# Designing a minibinder for a Lokiarchaeota KH domain protein

The target is a KH domain protein from Candidatus Lokiarchaeota.

Target sequence: MSLNKDRLAVAIGKEGSTKAHIEKLTGTKIFIDSISGNYRVESNPDFNSSDLFDENESPGLRIYMTQHILQAINHGFNPDKALKLLDSEYILEIIDLEKIVGHSEKKLKRIKGRLIGDKGKIRNSFEQFSGAQFSIYKKYIALIGNFETIKVAKKGINMIIQGFPHKTVLGYLTRKYQEKKQEEFTKMWKPVI

Starting binder: NELINKIIKALENVVDMLVDAQQGDEVDESDSEISAFVESLSPEEREQLLFILVKLVRRLRKQ

The two are predicted to dock like this:
């Protein structure tokens, strides 16, 4: 496992503060080779418990969660967003655009441009109306969210890739957002039997 | 509930094996059938299985 060289500083942070923060939260030790970007994660032998993990939980689970946080940072998320993955309802979804649209640099650049939109308007609309956190980094799209928010975001992304007009895609996202708001309002007023 | 705890511990043991294999560490061979299965998986298959198992363990512990 490795970090891209342009993501190393983000993962480590000023004076190692980001790395240390992740290690404290997960009870792990992160070893990064600053030359290659290769890293490994080990359980911290001094770990007893934290608010998120107790001593009875497996070290492998804490290591896995740490690896996923680093993977999110490696795909363009800042650490605060990547740390959302500590919540068990949140997942990281990585979409390899090159596998979908092929090796054409022209087509890849066009799709990324359509996903961002003028001054980031489309990207911002995806985040606002789907509820997913959205990152575009190199040939990848990365999403952080719960299962339902990821499902909505992926369909919107597929529509953009298929060439649907932005108005149609935004209409879909807005409709799903309104459906979610109506569903939440209905739950608030209906007793659970 | 004692059964649920046993299931959680068994799943966590497999998670530990998968993480060890993923990082090139020695896999615990106390259950030779499970360790052989884990070692037979591709890196991609291990990652897919890890994803499912971690989600499942976290959900079961939430109960």
């Amino acid at each position: 496992m490795s970090l891209n060289k342009d993501r190393l500083a983000v993962a480590i942070g000023k004076e190692g503060s980001t790395k240390a923060h992740i290690e404290k939260l997960t009870g792990t030790k992160i070893f990064i080779d600053s030359i290659s970007g290769n890293y490994r994660v080990e359980s911290n032998p001094d770990f007893n418990s934290s608010d998120l993990f107790d001593e009875n939980e497996s070290p492998g689970l804490r290591i896995y969660m740490t690896q996923h946080i680093l993977q999110a940072i490696n795909h363009g998320f800042n650490p605060d967003k990547a740390l959302k993955l500590l919540d068990s309802e949140y997942i990281l979804e990585i979409i390899d655009l090159e596998k979908i649209v092929g090796h054409s640099e022209k087509k890849l650049k066009r799709i990324k441009g359509r996903l961002i939109g003028d001054k980031g308007k489309i990207r911002n609309s995806f985040e606002q109306f789907s509820g997913a956190q959205f990152s575009i980094y190199k040939k990848y799209i990365a999403l952080i969210g719960n299962f339902e928010t990821i499902k909505v975001a992926k369909k919107g992304i597929n529509m953009i890739i298929q060439g649907f007009p932005h108005k149609t895609v935004l209409g879909y996202l807005t409709r799903k957002y309104q459906e979610k708001k109506q569903e939440e309002f209905t739950k608030m007023w209906k007793p659970v039997i | 509930n004692e059964l649920i705890n046993k299931i959680i511990k068994a799943l966590e043991n497999v998670v530990d094996m998968l993480v060890d294999a993923q990082q090139g560490d020695e896999v615990d061979e106390s259950d030779s059938e499970i360790s052989a299965f884990v070692e037979s998986l591709s890196p991609e298959e291990r990652e897919q299985l890890l994803f499912i198992l971690v989600k499942l363990v976290r959900r079961l512990r939430k109960q």

Every structure here is computed rather than measured, and every verdict on binding comes from a prediction of the interface.

## E12D/Q23R/E47Q/K62R

Predicted affinity following E12D/Q23R/E47Q/K62R turns out lower. Binder Q23 hydrogen-bonds to the target's R40, V41 and Q67. Arginine keeps the V41 bond and pairs with target E42, but brings its positive charge close to R40. Q47 also gives up the glutamate's bond to target H68, so either change could contribute. The starting binder remains the working design.

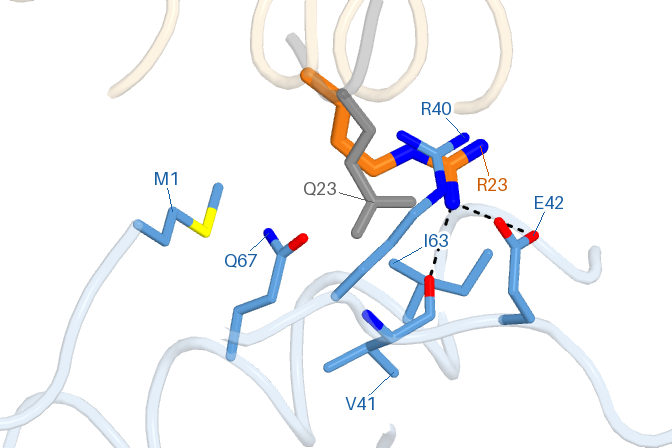
Q23R near target R40, V41, E42 and Q67, with the old side chain gray, the new one orange and target residues blue. Each close-up shows one of several predicted models, with close polar atoms joined by dashes; a bond that most other predictions lack is treated as absent in the text.

## A21L/Q23Y/I34A/Q63L

According to the prediction, A21L/Q23Y/I34A/Q63L makes the binder worse at holding the target. Only position 23 touches the target, and tyrosine there trades glutamine's hydrogen bonds for packing against M1, Y64 and Q67. Its neighbors suffer too: binder Q22 lets go of target M1 and Q67, and D25 loses its salt bridge to target R40.

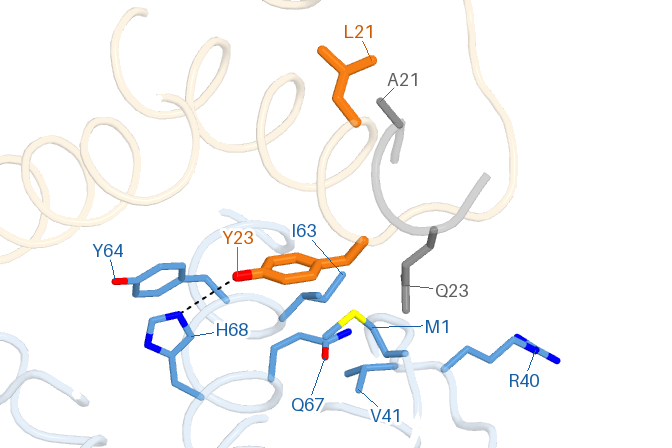
Q23Y and A21L, with target M1, R40, Y64 and Q67.

## V19I

One would expect the V19I variant to bind more tightly than the working design. Valine, on the first helix, rests against target G60 and I63, and isoleucine's extra carbon also reaches Y64. Better filling of this hydrophobic patch apparently outweighs the loss of binder Q23's bond to target Q67. V19I is carried forward.

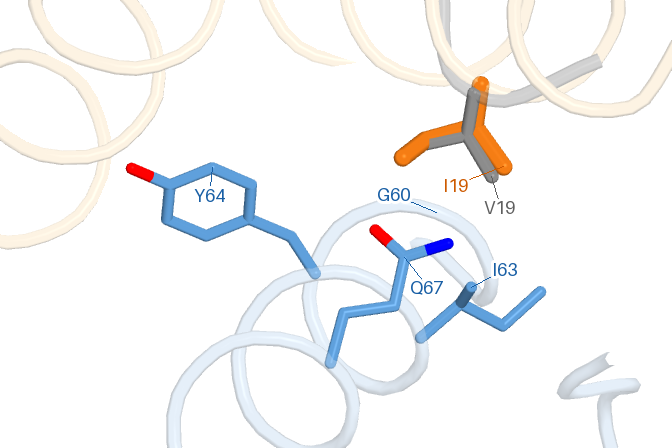
V19I beside target G60, I63 and Y64.

## E12N/V15I/Q48D/K55R

With E12N/V15I/Q48D/K55R, predicted binding moves upward. Lysine 55, on the third helix, had no stable partner, whereas arginine lies against target I91. N12 and I15 keep the old contacts with target S58 and G60, and D48 makes none. The I91 contact is a plausible gain, though this trial cannot isolate it. All four substitutions enter the working design.

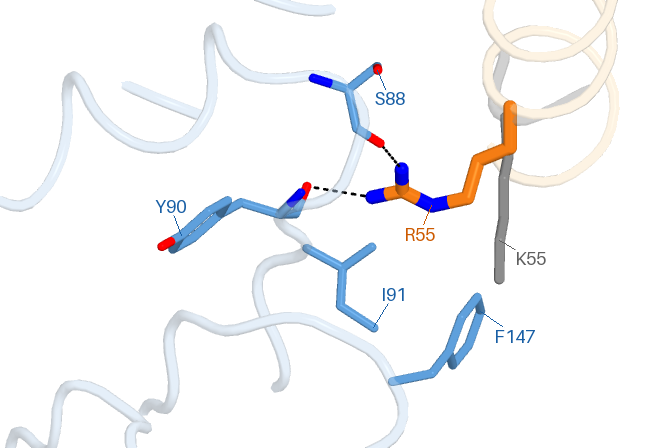
K55R with target S88, Y90, I91 and F147.

## R55H

Computed affinity after R55H is essentially unchanged. Histidine meets target I91 as arginine does, suggesting that contact matters more here than a full positive charge. The working design keeps arginine.

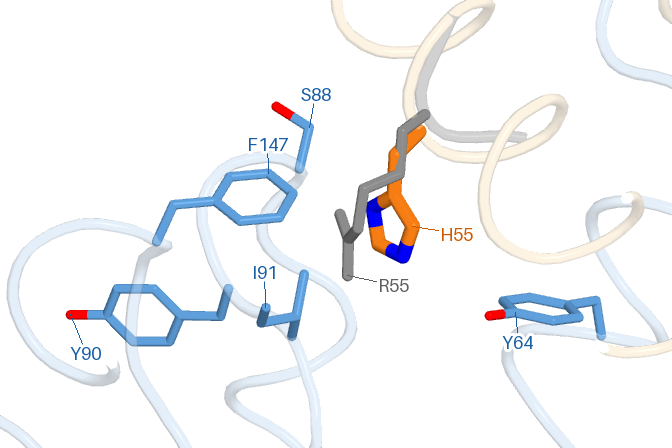
R55H near target Y64, Y90 and I91.

## I19V/Q23Y/D31N/R55K

The prediction has I19V/Q23Y/D31N/R55K loosening the binder's hold. The two reversions surrender the contacts with target Y64 and I91. Tyrosine 23 again forfeits the bonds to the target's R40–V41 strand, and binder Q22 again loses its partners.

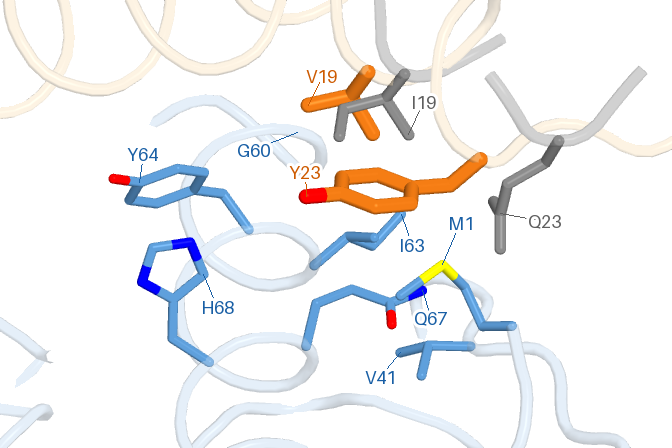
Q23Y and I19V, with target M1, V41, I63, Y64 and Q67.

## N12E/S35A/R46Q/R55Q

The N12E/S35A/R46Q/R55Q variant should bind more weakly than the working design, by prediction. Q55 only grazes target I91. With glutamate back at 12, binder I15 leaves target G60 and D16 loses its hydrogen bonds to S58 and G60, so both interface helices give up contacts. Positions 35 and 46 do not engage the target.

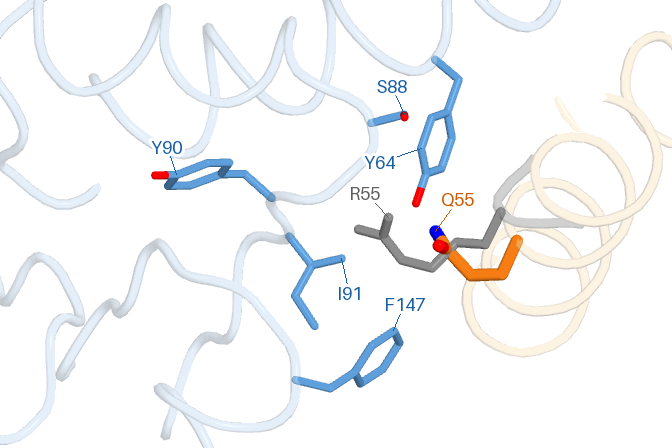
R55Q near target Y64, I91 and F147.

## I19Q

For I19Q, the predicted direction is sharply downward. Glutamine still touches target G60 and I63 but misses Y64. It bonds to target Q67, while binder Q22 loses both that residue and M1. A polar amide seems a poor occupant of this hydrophobic patch, even with a hydrogen bond to offer.

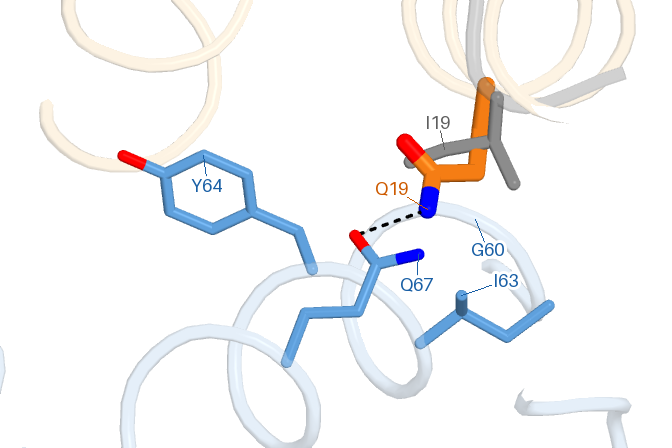
I19Q with target G60, I63, Y64 and Q67.

## I15S/Q22L/Q23D/F51W

Modelled affinity following I15S/Q22L/Q23D/F51W is far lower. The variant cannot be placed reliably on the target, so only the old contacts offer clues. Serine removes bulk over target G60, leucine cannot hydrogen-bond to Q67, aspartate shortens the reach toward R40 and V41, and tryptophan may crowd I91.

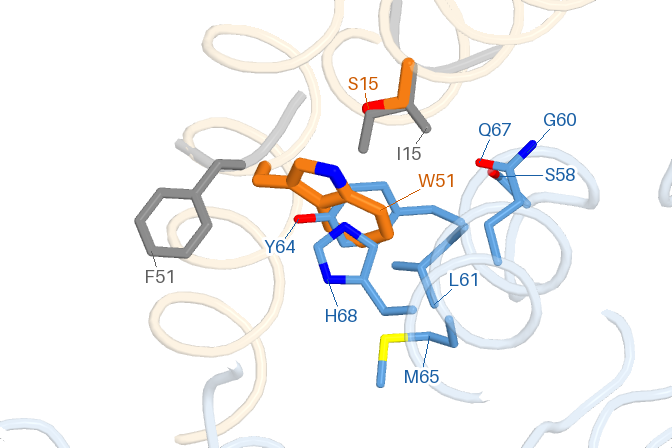
F51W and I15S laid onto the earlier design's pose, with target G60, L61, Y64 and M65.

## Q23E/D25Y/R58S/K62N

According to the prediction, Q23E/D25Y/R58S/K62N leaves the binder much worse at holding the target. The salt bridges from binder D25 to target R40 and from K62 to target E89 disappear, and E23 abandons the strand for Q67. Serine at binder position 58 bonds to target S88 but lacks arginine's reach to L61 and the L86 backbone. The damage probably accumulates across both ends of the interface.

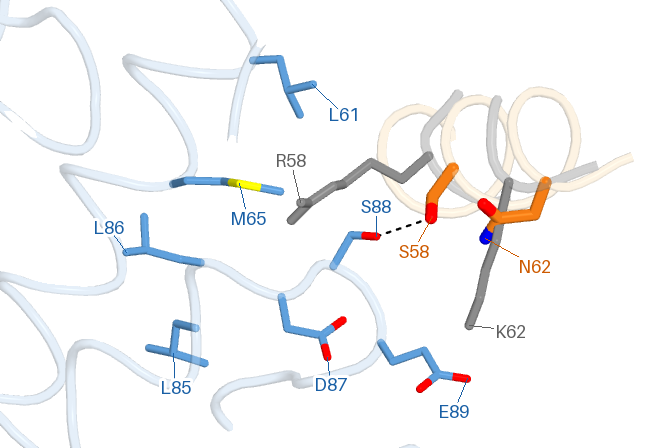
R58S and K62N, with target L61, L86, S88 and E89.

## F51L/V54G/R55L/R58Q

One would expect F51L/V54G/R55L/R58Q to bind far more weakly than the working design. All four lie on the third helix. L51 loses target I91, although L55 retains it, and Q58 loses the bond to the target's L86 backbone. Glycine removes the valine that sat against target L61 and Y64, which may both leave a cavity and destabilize the helix.

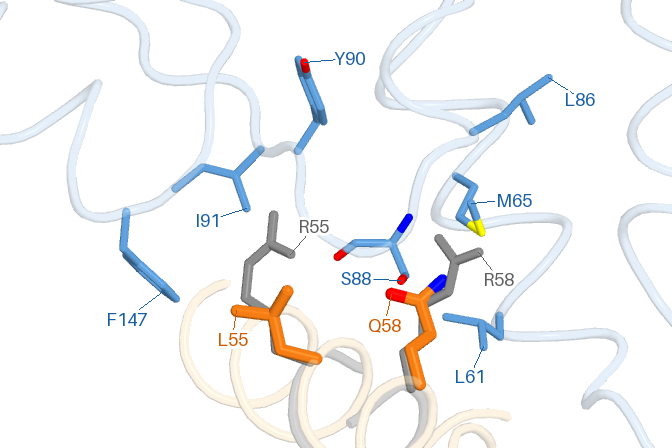
R58Q and R55L, with target L61, L86, S88 and I91.

## R61K

R61K moves predicted binding in neither direction. Arginine forms salt bridges with D54 and E57 in an acidic target loop; lysine keeps the D54 bridge and still lies along E57. Either positive side chain appears adequate, and R61 stays.

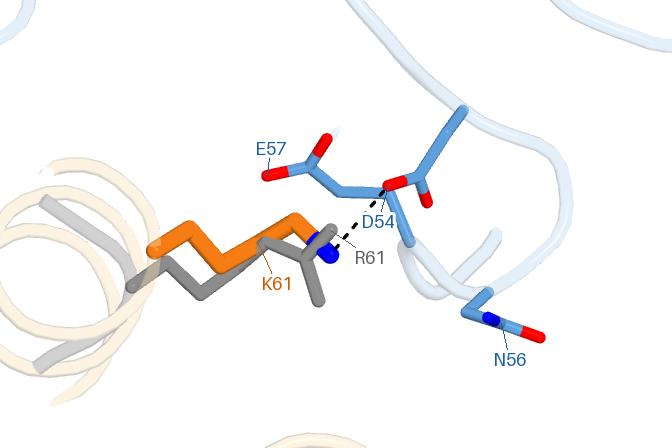
R61K beside target D54, N56 and E57.

## I19T

Predicted affinity following I19T comes out lower. Threonine is branched like isoleucine but smaller and polar, and it keeps only target G60, losing I63 and Y64. Binder Q23 also loses its backbone bond to target R40. As with valine and glutamine, the weaker result accompanies a failure to reach Y64.

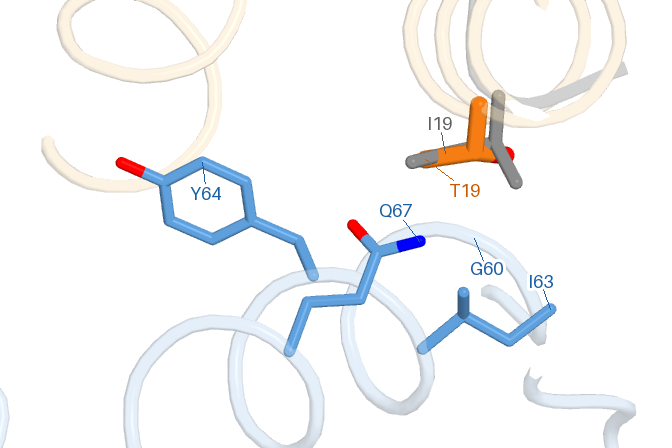
I19T with target G60, I63 and Y64.

## Q22R/D25Q/V57I/K62G

In the prediction, Q22R/D25Q/V57I/K62G greatly weakens the binder's hold. R22 preserves the contacts with target M1 and Q67, but Q25 and G62 cannot form the salt bridges to R40 and E89. Binder Q23 leaves R40 as well, and I57, though larger than valine, merely brushes target L61. Hydrogen bonds gained elsewhere apparently fail to compensate.

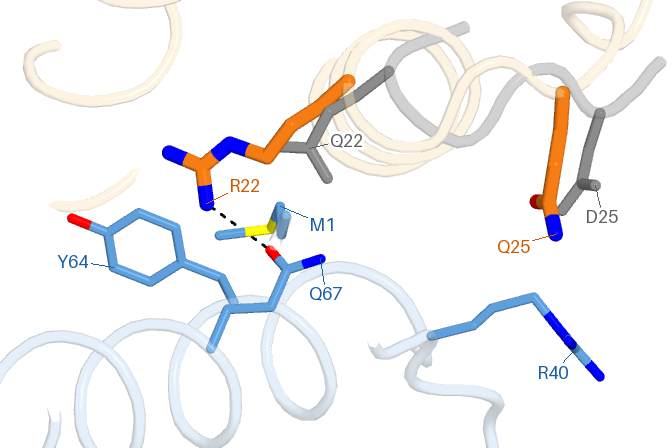
Q22R and D25Q, with target M1, R40 and Q67.

## K6R/N12G/V14Y/E26P

The K6R/N12G/V14Y/E26P variant is expected to bind more tightly than the working design. Asparagine 12 leaned against target S58, while glycine hydrogen-bonds to it through the backbone, perhaps by allowing a closer approach. The other substitutions make no lasting target contact, though proline might stiffen its loop. None can be credited alone, and all four are carried forward.

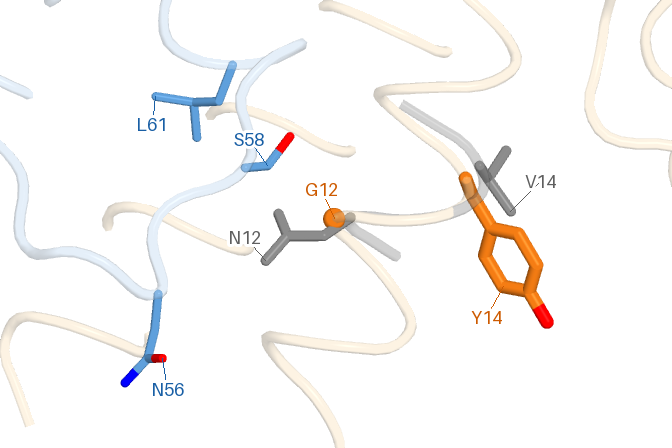
N12G and V14Y, with target N56, S58 and L61.

## D25Y/E47K/R61Y/K62Y

With D25Y/E47K/R61Y/K62Y, predicted binding falls steeply. The tyrosines all find hydrogen bonds, but at the price of the salt bridges to target R40, D54, E57 and E89. K47 also loses target H68. Neutral hydrogen bonds seem a poor exchange for complementary charge around this site.

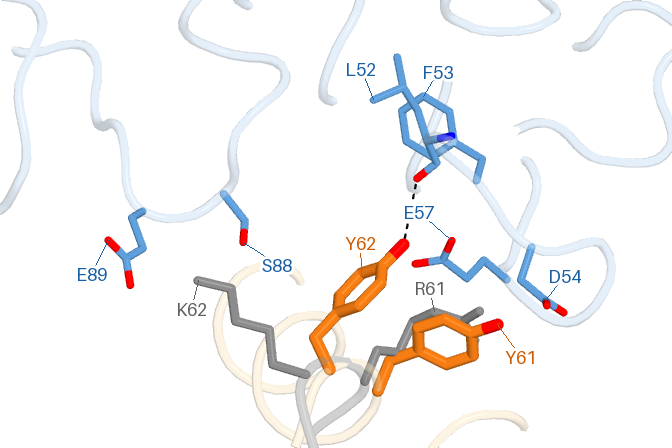
R61Y and K62Y, with target L52, D54, E57 and E89.

## V54F

Computed affinity after V54F is lower. Phenylalanine keeps valine's contacts with target L61 and Y64 and adds M65, yet binder G12 loses its bond to target S58. The ring may be too bulky and shift the binder, but the contacts alone do not settle this.

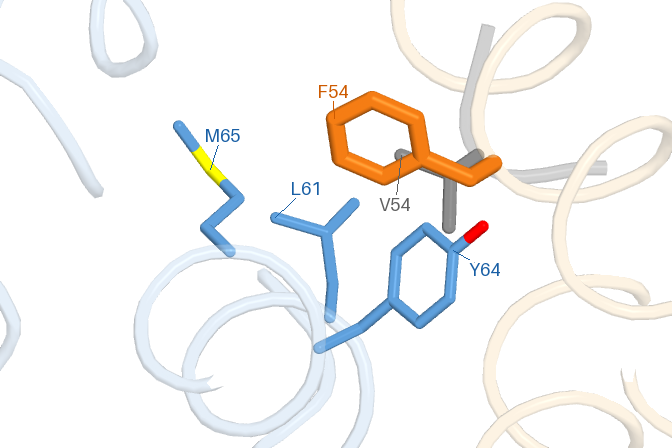
V54F against target L61, Y64 and M65.

## D25P/E47I/F51Y/V54A

According to the prediction, D25P/E47I/F51Y/V54A makes the binder far worse at holding the target, and no trustworthy complex emerges. Proline and isoleucine cannot make the old polar interactions with target R40 and H68. Alanine offers less to L61 and Y64, and tyrosine adds a hydroxyl to the ring that met I91. Their separate effects remain unknown.

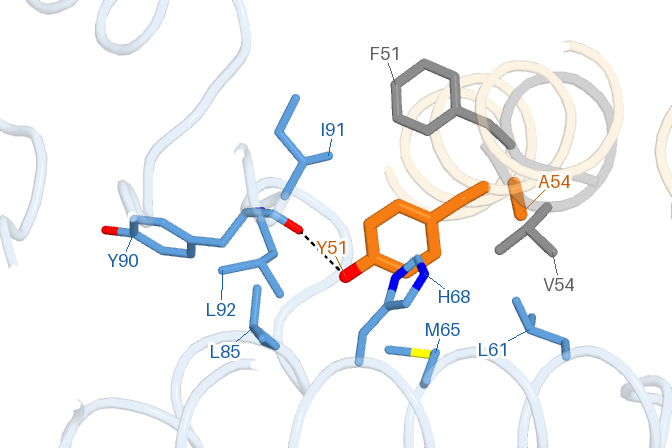
F51Y and V54A, with target L61, M65, H68 and I91.

## The final design and what the target wants

The best design carries K6R/E12G/V14Y/V15I/V19I/E26P/Q48D/K55R. It is predicted to bind far better than the starting binder, with a confidently modelled interface.

Final sequence: NELINRIIKALGNYIDMLIDAQQGDPVDESDSEISAFVESLSPEEREDLLFILVRLVRRLRKQ

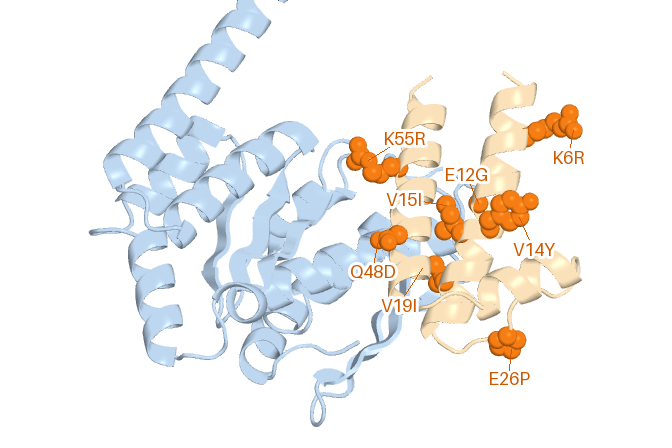
The whole final complex, with the target pale blue, the binder pale orange and side chains that differ from the start as orange spheres.

The predictions favor closely fitted hydrophobic side chains along the target's G60–Y64 helix. Binder position 19 is the clearest case, where isoleucine beats valine, threonine and glutamine. Binder I15, L50, V54 and V57 complete this surface, and valine at 54 outperforms phenylalanine. F51 and R55 cover target I91, with histidine serving equally at 55.

Around this center, the predictions favor matched polar partners, though mostly on evidence from combined substitutions. Binder G12 and D16 hold target S58, Q22 bonds to Q67, and Q23 to the R40–V41 strand. Acidic D25 and E47 meet target R40 and H68. On the third helix, R58 reaches the target's L86 backbone, arginine or lysine at 61 faces its acidic loop, and K62 pairs with its E89.

The changes to avoid, by these predictions, are polar residues at 19, an aromatic ring at 54, and combinations that put bulky side chains at 23, strip the third helix of its packing or neutralize the peripheral salt bridges.